# Nanobody design against a DUF1311 domain-containing protein

The target was a DUF1311 domain-containing protein from Pseudomonas fluorescens.

Target sequence: MHGRLYLSALLLAGPALASEPSRYSYDEAPTDGYMYAVRYQQAKLACESLPDDLEADYAKAMRLTKEASPKFERTYAKGLTANIRWRKPATSEDQQQECEQSQHALRVTVNLARQWFPGGW

Starting nanobody, numbered sequentially rather than by an antibody scheme: QVQLVESGGGLVRPGGSLRLSCAASGSINDIYVMGWYRQAPGKQRELVARIFPDNFTDYADSVKGRFTISRDNAKNAVYLQMNSLKPEDTAVYYCNASSVFPPALDYWGQGTQVTVSS

Modelled complex:
């Protein structure tokens, strides 16, 4: 039961982010499953391959977020079947730019998970 | 680039209804998650409802069954139908558009006041 004391100390140690007003509530997690699914699909469309460490970090961020969010699987499943206007590059220069932007979006997503789940990294 | 303007707020008695509108400049139907958030004085801004690009919707538990989010692509508008209003629903309501694709951008409206009072 004294593991809960550690959790209490963690909440006290990092309350600035938890107590800081945000533009919207993060009751469950900072990024929902829909966004996880769509951002990854766009990156796979734009990039011939993704760096192995980014793939691993993104998968880890997703596992941590899924464990913390009861609604994750429902929105993730919806993202997997999203019927949206995907960015399909027309030239090799556009493809390189879209791939870079897509990788950056994955890294932003990973960084948010690192901030929300610091003990999991 | 997207600009959002909310309207339809006002004073209403408990049990009443209001319909909020969010007029958007630019396309909002293909690449944005649209949402309604609310903030009461001294409280954290909280999610009320979201509508995803393919019209999938998500609601805060406190409003589920009473509020309905919808979108009209022809009018570039997003709506929040609020029924069975309670004093606890009193807040400034904000329209939000979040980019599905990078750069990850959020756009916020100026807000519209909803007051539920006897």
């Amino acid at each position: 039961m004294h593991g809960r004391l550690y959790l209490s100390a963690l909440l006290l140690a990092g309350p600035a982010l938890a107590s800081e007003p945000s533009r919207y509530s993060y009751d469950e997690a900072p990024t929902d499953g829909y966004m996880y699914a769509v951002r990854y699909q766009q990156a796979k469309l734009a990039c011939e391959s993704l760096p192995d460490d980014l793939e691993a970090d993104y998968a880890k961020a997703m596992r941590l977020t899924k464990e913390a969010s009861p609604k994750f699987e429902r929105t993730y499943a919806k993202g997997l079947t999203a019927n949206i206007r995907w960015r399909k590059p027309a030239t090799s220069e556009d493809q390189q730019q879209e791939c870079e932007q897509s990788q950056h979006a994955l890294r932003v997503t990973v960084n948010l998970a690192r901030q929300w789940f610091p003990g999991g990294w | 680039q997207v600009q959002l303007v909310e309207s339809g707020g006002g004073l209403v008695r408990p049990g009443g209804s209001l319909r909020l509108s969010c007029a958007a400049s630019g396309s909002i139907n293909d690449i944005y998650v649209m949402g309604w958030y609310r903030q009461a004085p001294g409280k954290q801004r909280e999610l009320v409802a979201r509508i995803f690009p393919d019209n999938f919707t998500d609601y805060a538990d406190s409003v589920k069954g009473r509020f309905t989010i919808s979108r009209d692509n022809a009018k570039n508008a997003v709506y929040l139908q609020m029924n069975s209003l309670k004093p606890e629903d009193t807040a400034v309501y904000y329209c939000n558009a979040s980019s599905v694709f990078p750069p990850a951008l959020d756009y916020w409206g100026q807000g519209t006041q909803v007051t539920v009072s006897s």

All structures and effects on binding described here were predicted computationally, not measured in a laboratory.

## Round 1: Asp58Asn and Asp106Asn

Two binder aspartates became asparagines. Asp58 in CDR2 had formed salt bridges with target Lys71 and Arg74, while Asp106 in CDR3 had grazed target Arg23 and Tyr24.

Predicted affinity was lower, so the starting design remained the parent sequence. The variant could not be placed reliably, and neither substitution could be blamed individually.

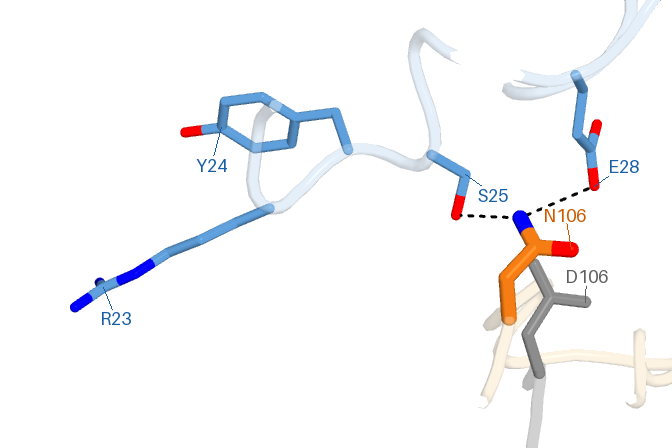
Asp106Asn is shown with the old side chain gray, the new one orange, and target Arg23, Tyr24, Ser25 and Glu28 blue. The close-ups each come from a single predicted structure, whose polar contacts are dashed; a bond that most other predictions lack is treated as absent in the text.

## Round 2: Phe52Met

Methionine replaced CDR2 Phe52, which had rested against target Asp32 and Tyr34.

The substitution was predicted to be harmless but was not kept. Met52 retained only the Tyr34 contact. As the binder shifted, its Ser99 and Leu105 reached target Arg39 and Val108, while its Phe56 left target Thr75, so gains may have offset losses.

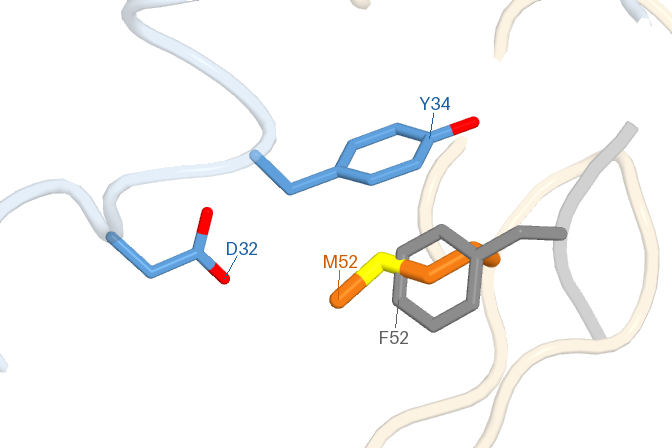
Phe52Met is shown beside target Asp32 and Tyr34.

## Round 3: Asp30Ile

CDR1 Asp30, which had lain against target Arg85 in a salt bridge, became isoleucine.

This poorer predicted binder was discarded. Its placement was uncertain, but a hydrocarbon side chain cannot balance arginine's charge, a plausible cause.

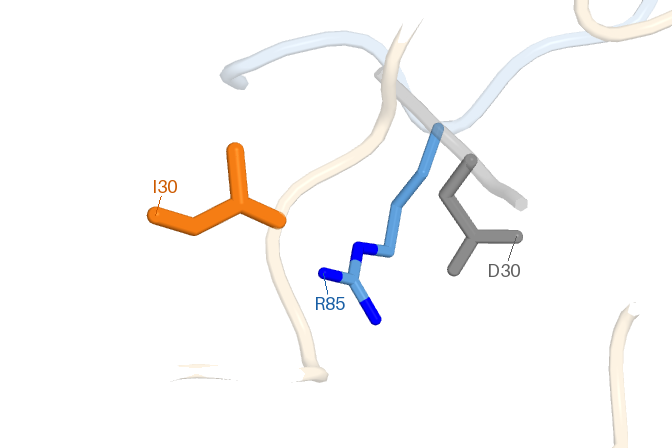
Asp30Ile is overlaid on the parent's pose near target Arg85.

## Round 4: Ile31Glu and Ser99His

CDR1 Ile31, which had lacked a consistent partner, became glutamate. CDR3 Ser99, which had brushed target Met35 and Arg39, became histidine.

Predicted affinity was higher, and both entered the parent sequence. Glu31 formed a salt bridge with target Arg87, and the His99 backbone hydrogen-bonded to target Arg39. Binder Arg50 also took over from Phe52 in packing against target Asp32. The added charge pair probably helped, although neither substitution was tested alone.

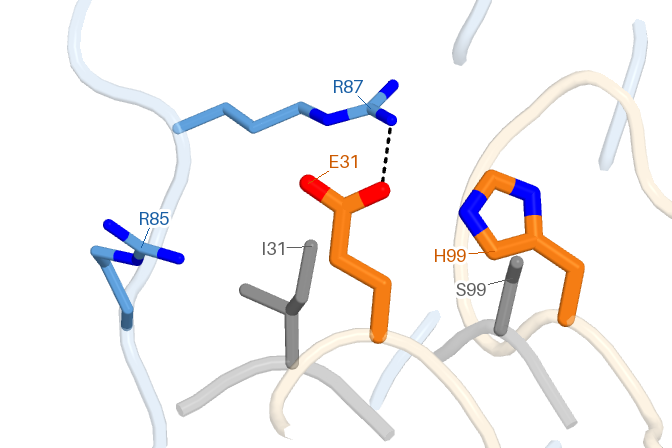
Ile31Glu and Ser99His are shown with target Arg85 and Arg87.

## Round 5: Asp54Asn

Asparagine replaced CDR2 Asp54, which had hydrogen-bonded to the backbone of target Asn83.

The change was computed to be strongly unfavorable and was dropped. No trustworthy pose emerged to explain it. Since the two residues are similar in size, the carboxylate itself seemed important.

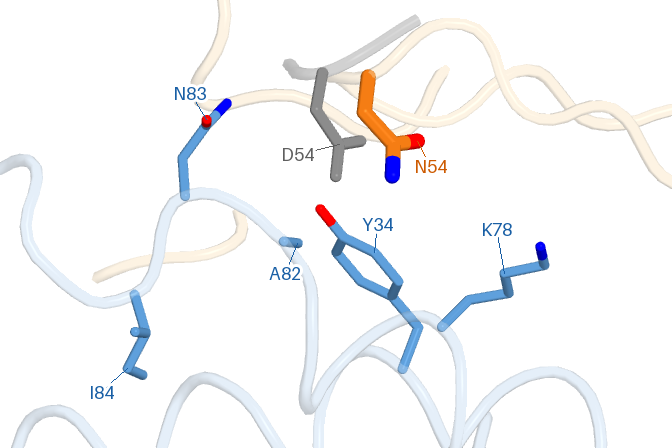
Asp54Asn is shown among target Tyr34, Lys78, Asn83 and Ile84.

## Round 6: Phe52Tyr

Binder Phe52, by now resting only on target Tyr34, became tyrosine.

The variant was a better predicted binder and became the parent sequence. Tyr52 packed against both target Tyr34 and Asp32 and hydrogen-bonded to the latter. Its hydroxyl apparently supplied a partner for the acid without sacrificing aromatic packing.

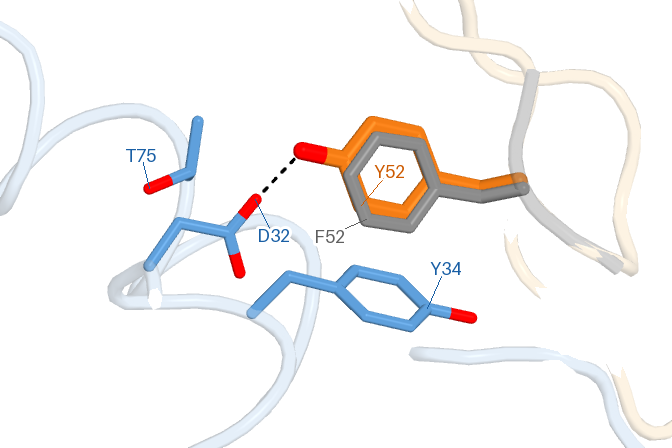
Phe52Tyr is shown with target Asp32, Tyr34 and Thr75.

## Round 7: Phe56Met

CDR2 Phe56, which had leaned on target Lys78, became methionine.

The result was inferior by the score and was set aside. Met56 still touched that lysine, but binder Asp54 lost its hydrogen bond and packing with target Asn83. The rigid ring may have helped position the loop.

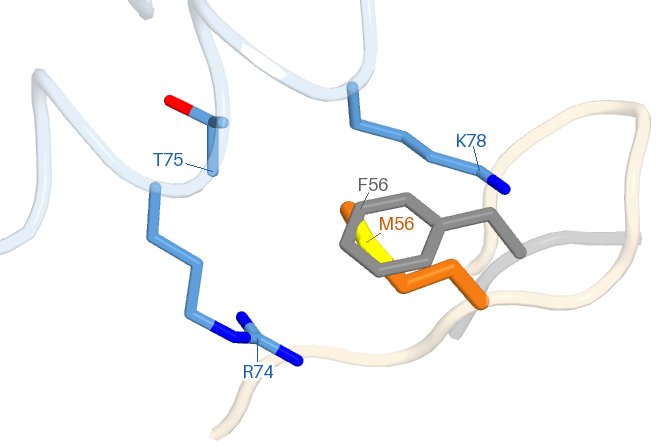
Phe56Met is shown near target Arg74, Thr75 and Lys78.

## Round 8: Arg50Gly and Phe56Leu

Glycine replaced CDR2 Arg50, which had formed salt bridges with target Glu28 and Asp32, and leucine replaced binder Phe56 against target Lys78.

Predicted affinity was much lower, and neither was retained. Gly50 had no stable contact, while Leu56 still met the lysine. In the shifted pose, binder Arg45 paired with target Glu28, and binder Asp54 again separated from target Asn83. Both lost charge pairing and a disturbed loop could have contributed.

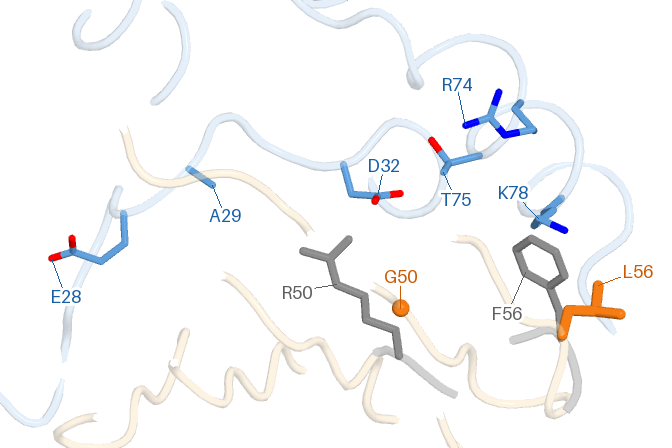
Arg50Gly and Phe56Leu are shown with target Glu28, Asp32, Thr75 and Lys78.

## Round 9: Arg50Glu

Binder Arg50, the partner of target Glu28 and Asp32, became glutamate.

The reversal was predicted to be very harmful and was rejected. Glu50 found target Lys71 but sat near the negative charge of target Asp32. The binder moved, losing packing contacts with target Asn83, Ile84 and Arg87. This acidic patch appeared to call for a positive partner.

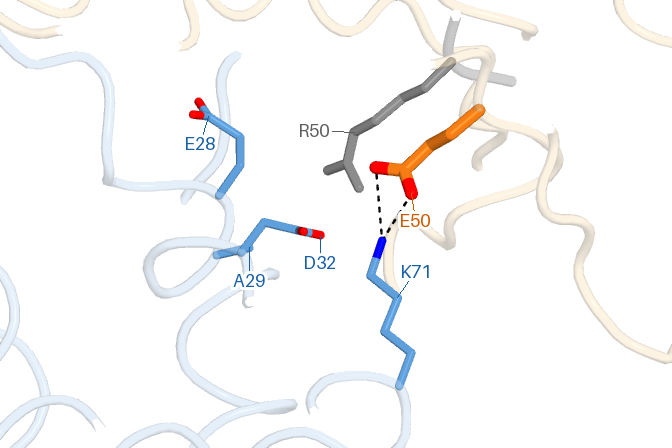
Arg50Glu is shown with target Glu28, Asp32 and Lys71.

## Round 10: Pro53Trp and Val100Glu

CDR2 Pro53, which had nestled against target Tyr34 and Ile84, became tryptophan. CDR3 Val100 became glutamate; it had touched target Met35 and Val38 and made a backbone hydrogen bond to target Arg39.

The variant was a far poorer predicted binder and was abandoned. Trp53 lay against target Tyr34, Met35 and Val38, while Glu100 scarcely reached the target. The pose changed, breaking contacts that included binder Glu31's salt bridge. Excess bulk, charge beside a nonpolar patch, or both may have been responsible.

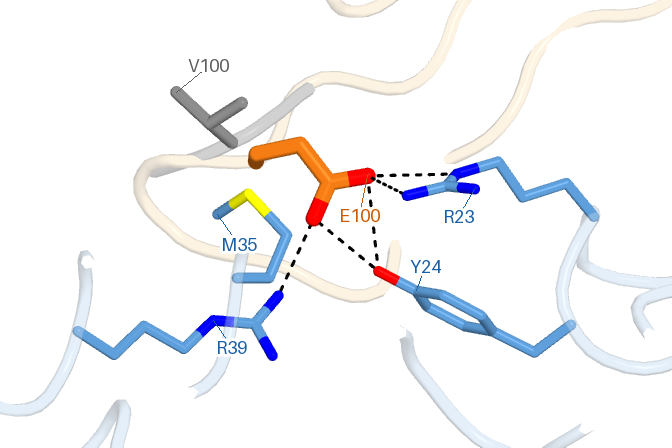
Val100Glu is shown near target Met35 and Arg39, with the parent overlaid on the new pose.

## Round 11: Tyr52Gln

Glutamine replaced binder Tyr52, which had hydrogen-bonded to target Asp32 and packed against it and target Tyr34.

Predicted affinity was far lower, so tyrosine stayed. Gln52 preserved the hydrogen bond and Tyr34 contact but lost the packing on Asp32. New contacts from binder Leu47 and Asp54 did not compensate, suggesting that the hydrogen bond was insufficient without the ring.

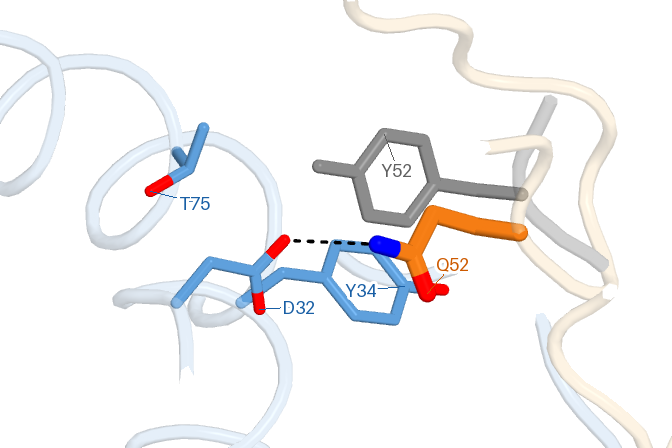
Tyr52Gln is shown beside target Asp32, Tyr34 and Thr75.

## Round 12: Ser98Leu and Ala104Asp

In CDR3, Ser98 became leucine and Ala104 became aspartate. The serine had only skimmed target Met35, and the alanine target Arg39, Ala105 and Val108.

The pair was computed to be neutral and was not adopted. Leu98 packed against target Met35, while Asp104 formed a salt bridge with target Arg39 and touched target Val108. These added contacts did not explain the unchanged outcome.

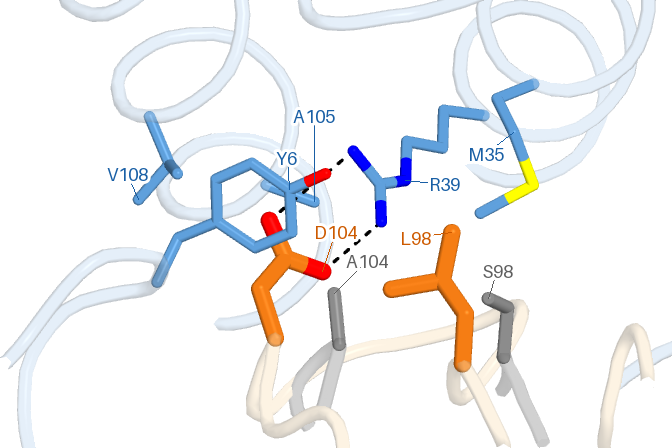
Ser98Leu and Ala104Asp are shown with target Met35, Arg39, Ala105 and Val108.

## Round 13: Asp54Pro

Proline replaced binder Asp54, which had touched target Asn83 and Ile84 and hydrogen-bonded to the former's backbone.

The substitution was computed to be unfavorable and was discarded. Pro54 merely grazed target Arg85, and in the altered pose binder Pro53 left target Ile84. As with asparagine, removing the carboxylate probably cost the loop an anchor.

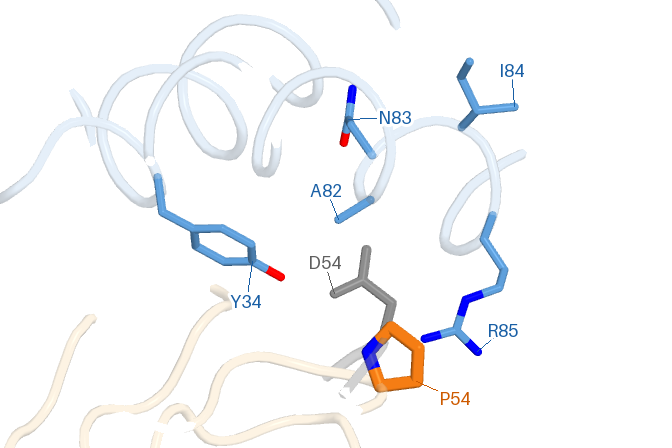
Asp54Pro is shown near target Asn83, Ile84 and Arg85.

## Round 14: Phe101Tyr

CDR3 Phe101, which had been surrounded by target Val38, Gln42, Ile84, Trp86 and Arg87, became tyrosine.

Predicted affinity was about the same, and phenylalanine remained. With the binder repositioned, Tyr101 met target Arg39, Gln42, Ser102 and Ala105. Binder Glu31 lost its salt bridge, while binder Asp54 exchanged target Asn83 for a salt bridge with target Lys78. One set of contacts seemingly replaced another of similar value.

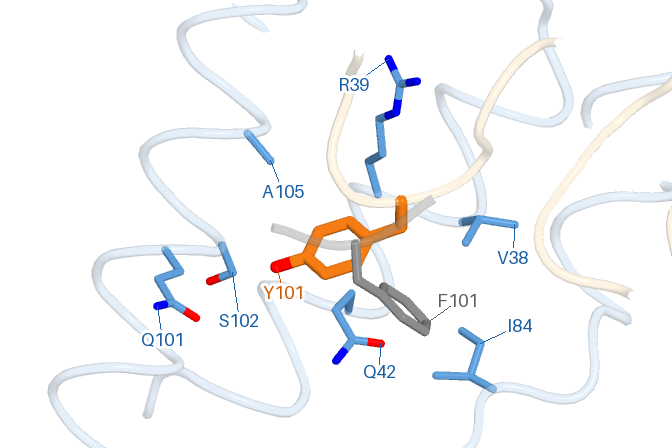
Phe101Tyr is shown among target Val38, Arg39, Gln42, Ile84 and Ala105.

## Round 15: Asp58Leu

Binder Asp58, then paired with target Arg74, became leucine.

This was predicted to be harmless, though the parent sequence was retained. Leu58 lay against target Lys71, and binder Val33 gained contact with target Tyr34. The salt bridge appeared dispensable, perhaps because packing made up for it.

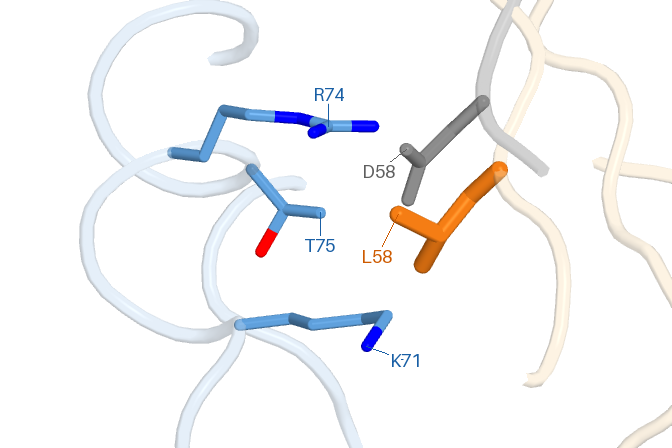
Asp58Leu is shown with target Lys71, Arg74 and Thr75.

## Round 16: Pro102Tyr

Tyrosine replaced CDR3 Pro102, which had touched target Gln101 and Ala105 and hydrogen-bonded through its backbone to target Arg87.

The variant was far superior by the score and was kept. Tyr102 lay along target Arg87 and hydrogen-bonded to both it and target Glu98. The pose shifted, bringing binder Pro103 against target Arg39 and Ala105 and letting binder Asp54 hydrogen-bond to target Tyr34. Tyrosine's reach and polar tip, together with this reseating, probably produced the gain.

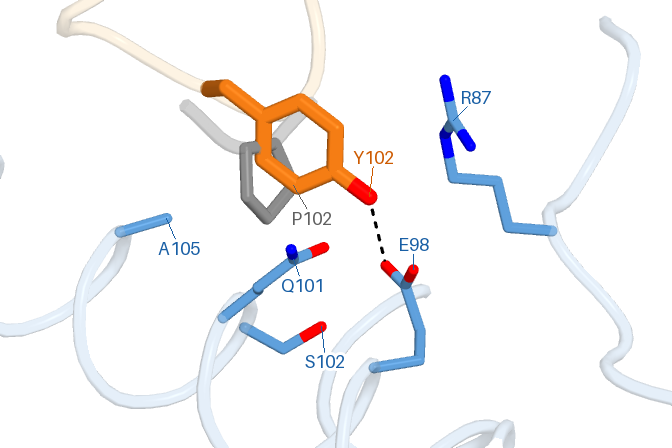
Pro102Tyr is shown with target Arg87, Glu98, Gln101 and Ala105.

## The design with Ile31Glu, Phe52Tyr, Ser99His and Pro102Tyr

The best design overall carried these four substitutions. Its predicted affinity was much higher than that of the start, and its interface was modelled with confidence.

Final sequence: QVQLVESGGGLVRPGGSLRLSCAASGSINDEYVMGWYRQAPGKQRELVARIYPDNFTDYADSVKGRFTISRDNAKNAVYLQMNSLKPEDTAVYYCNASHVFYPALDYWGQGTQVTVSS

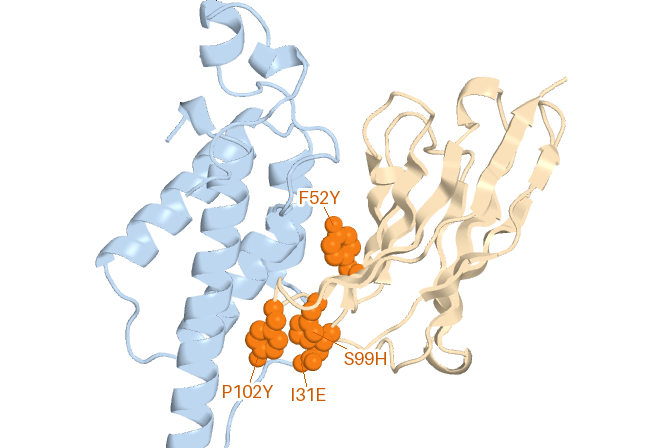
The whole complex is shown with the target pale blue, the binder pale orange and the substituted side chains as orange spheres.

## What this target wants from a binder

The predictions favored complementary charges at two sites: acidic binder residues at 30 and 31 facing target Arg85 and Arg87, and binder Arg50 facing target Asp32. They also preferred aspartate at binder position 54, against the backbone of target Asn83.

Aromatic side chains carried much of the remaining modelled interface. Tyrosine was favored at binder positions 52 and 102, where the ring packed while the hydroxyl could reach target Asp32 or Glu98, respectively. Phenylalanine was preferred at 56, position 101 accepted either ring, and position 58 tolerated leucine.

The predictions argued against reversing the binder's charge at 50, removing the carboxylate at 30 or 54, and trading rings for glutamine at 52 or methionine at 56. Tryptophan at 53 combined with glutamate at 100 was also disfavored.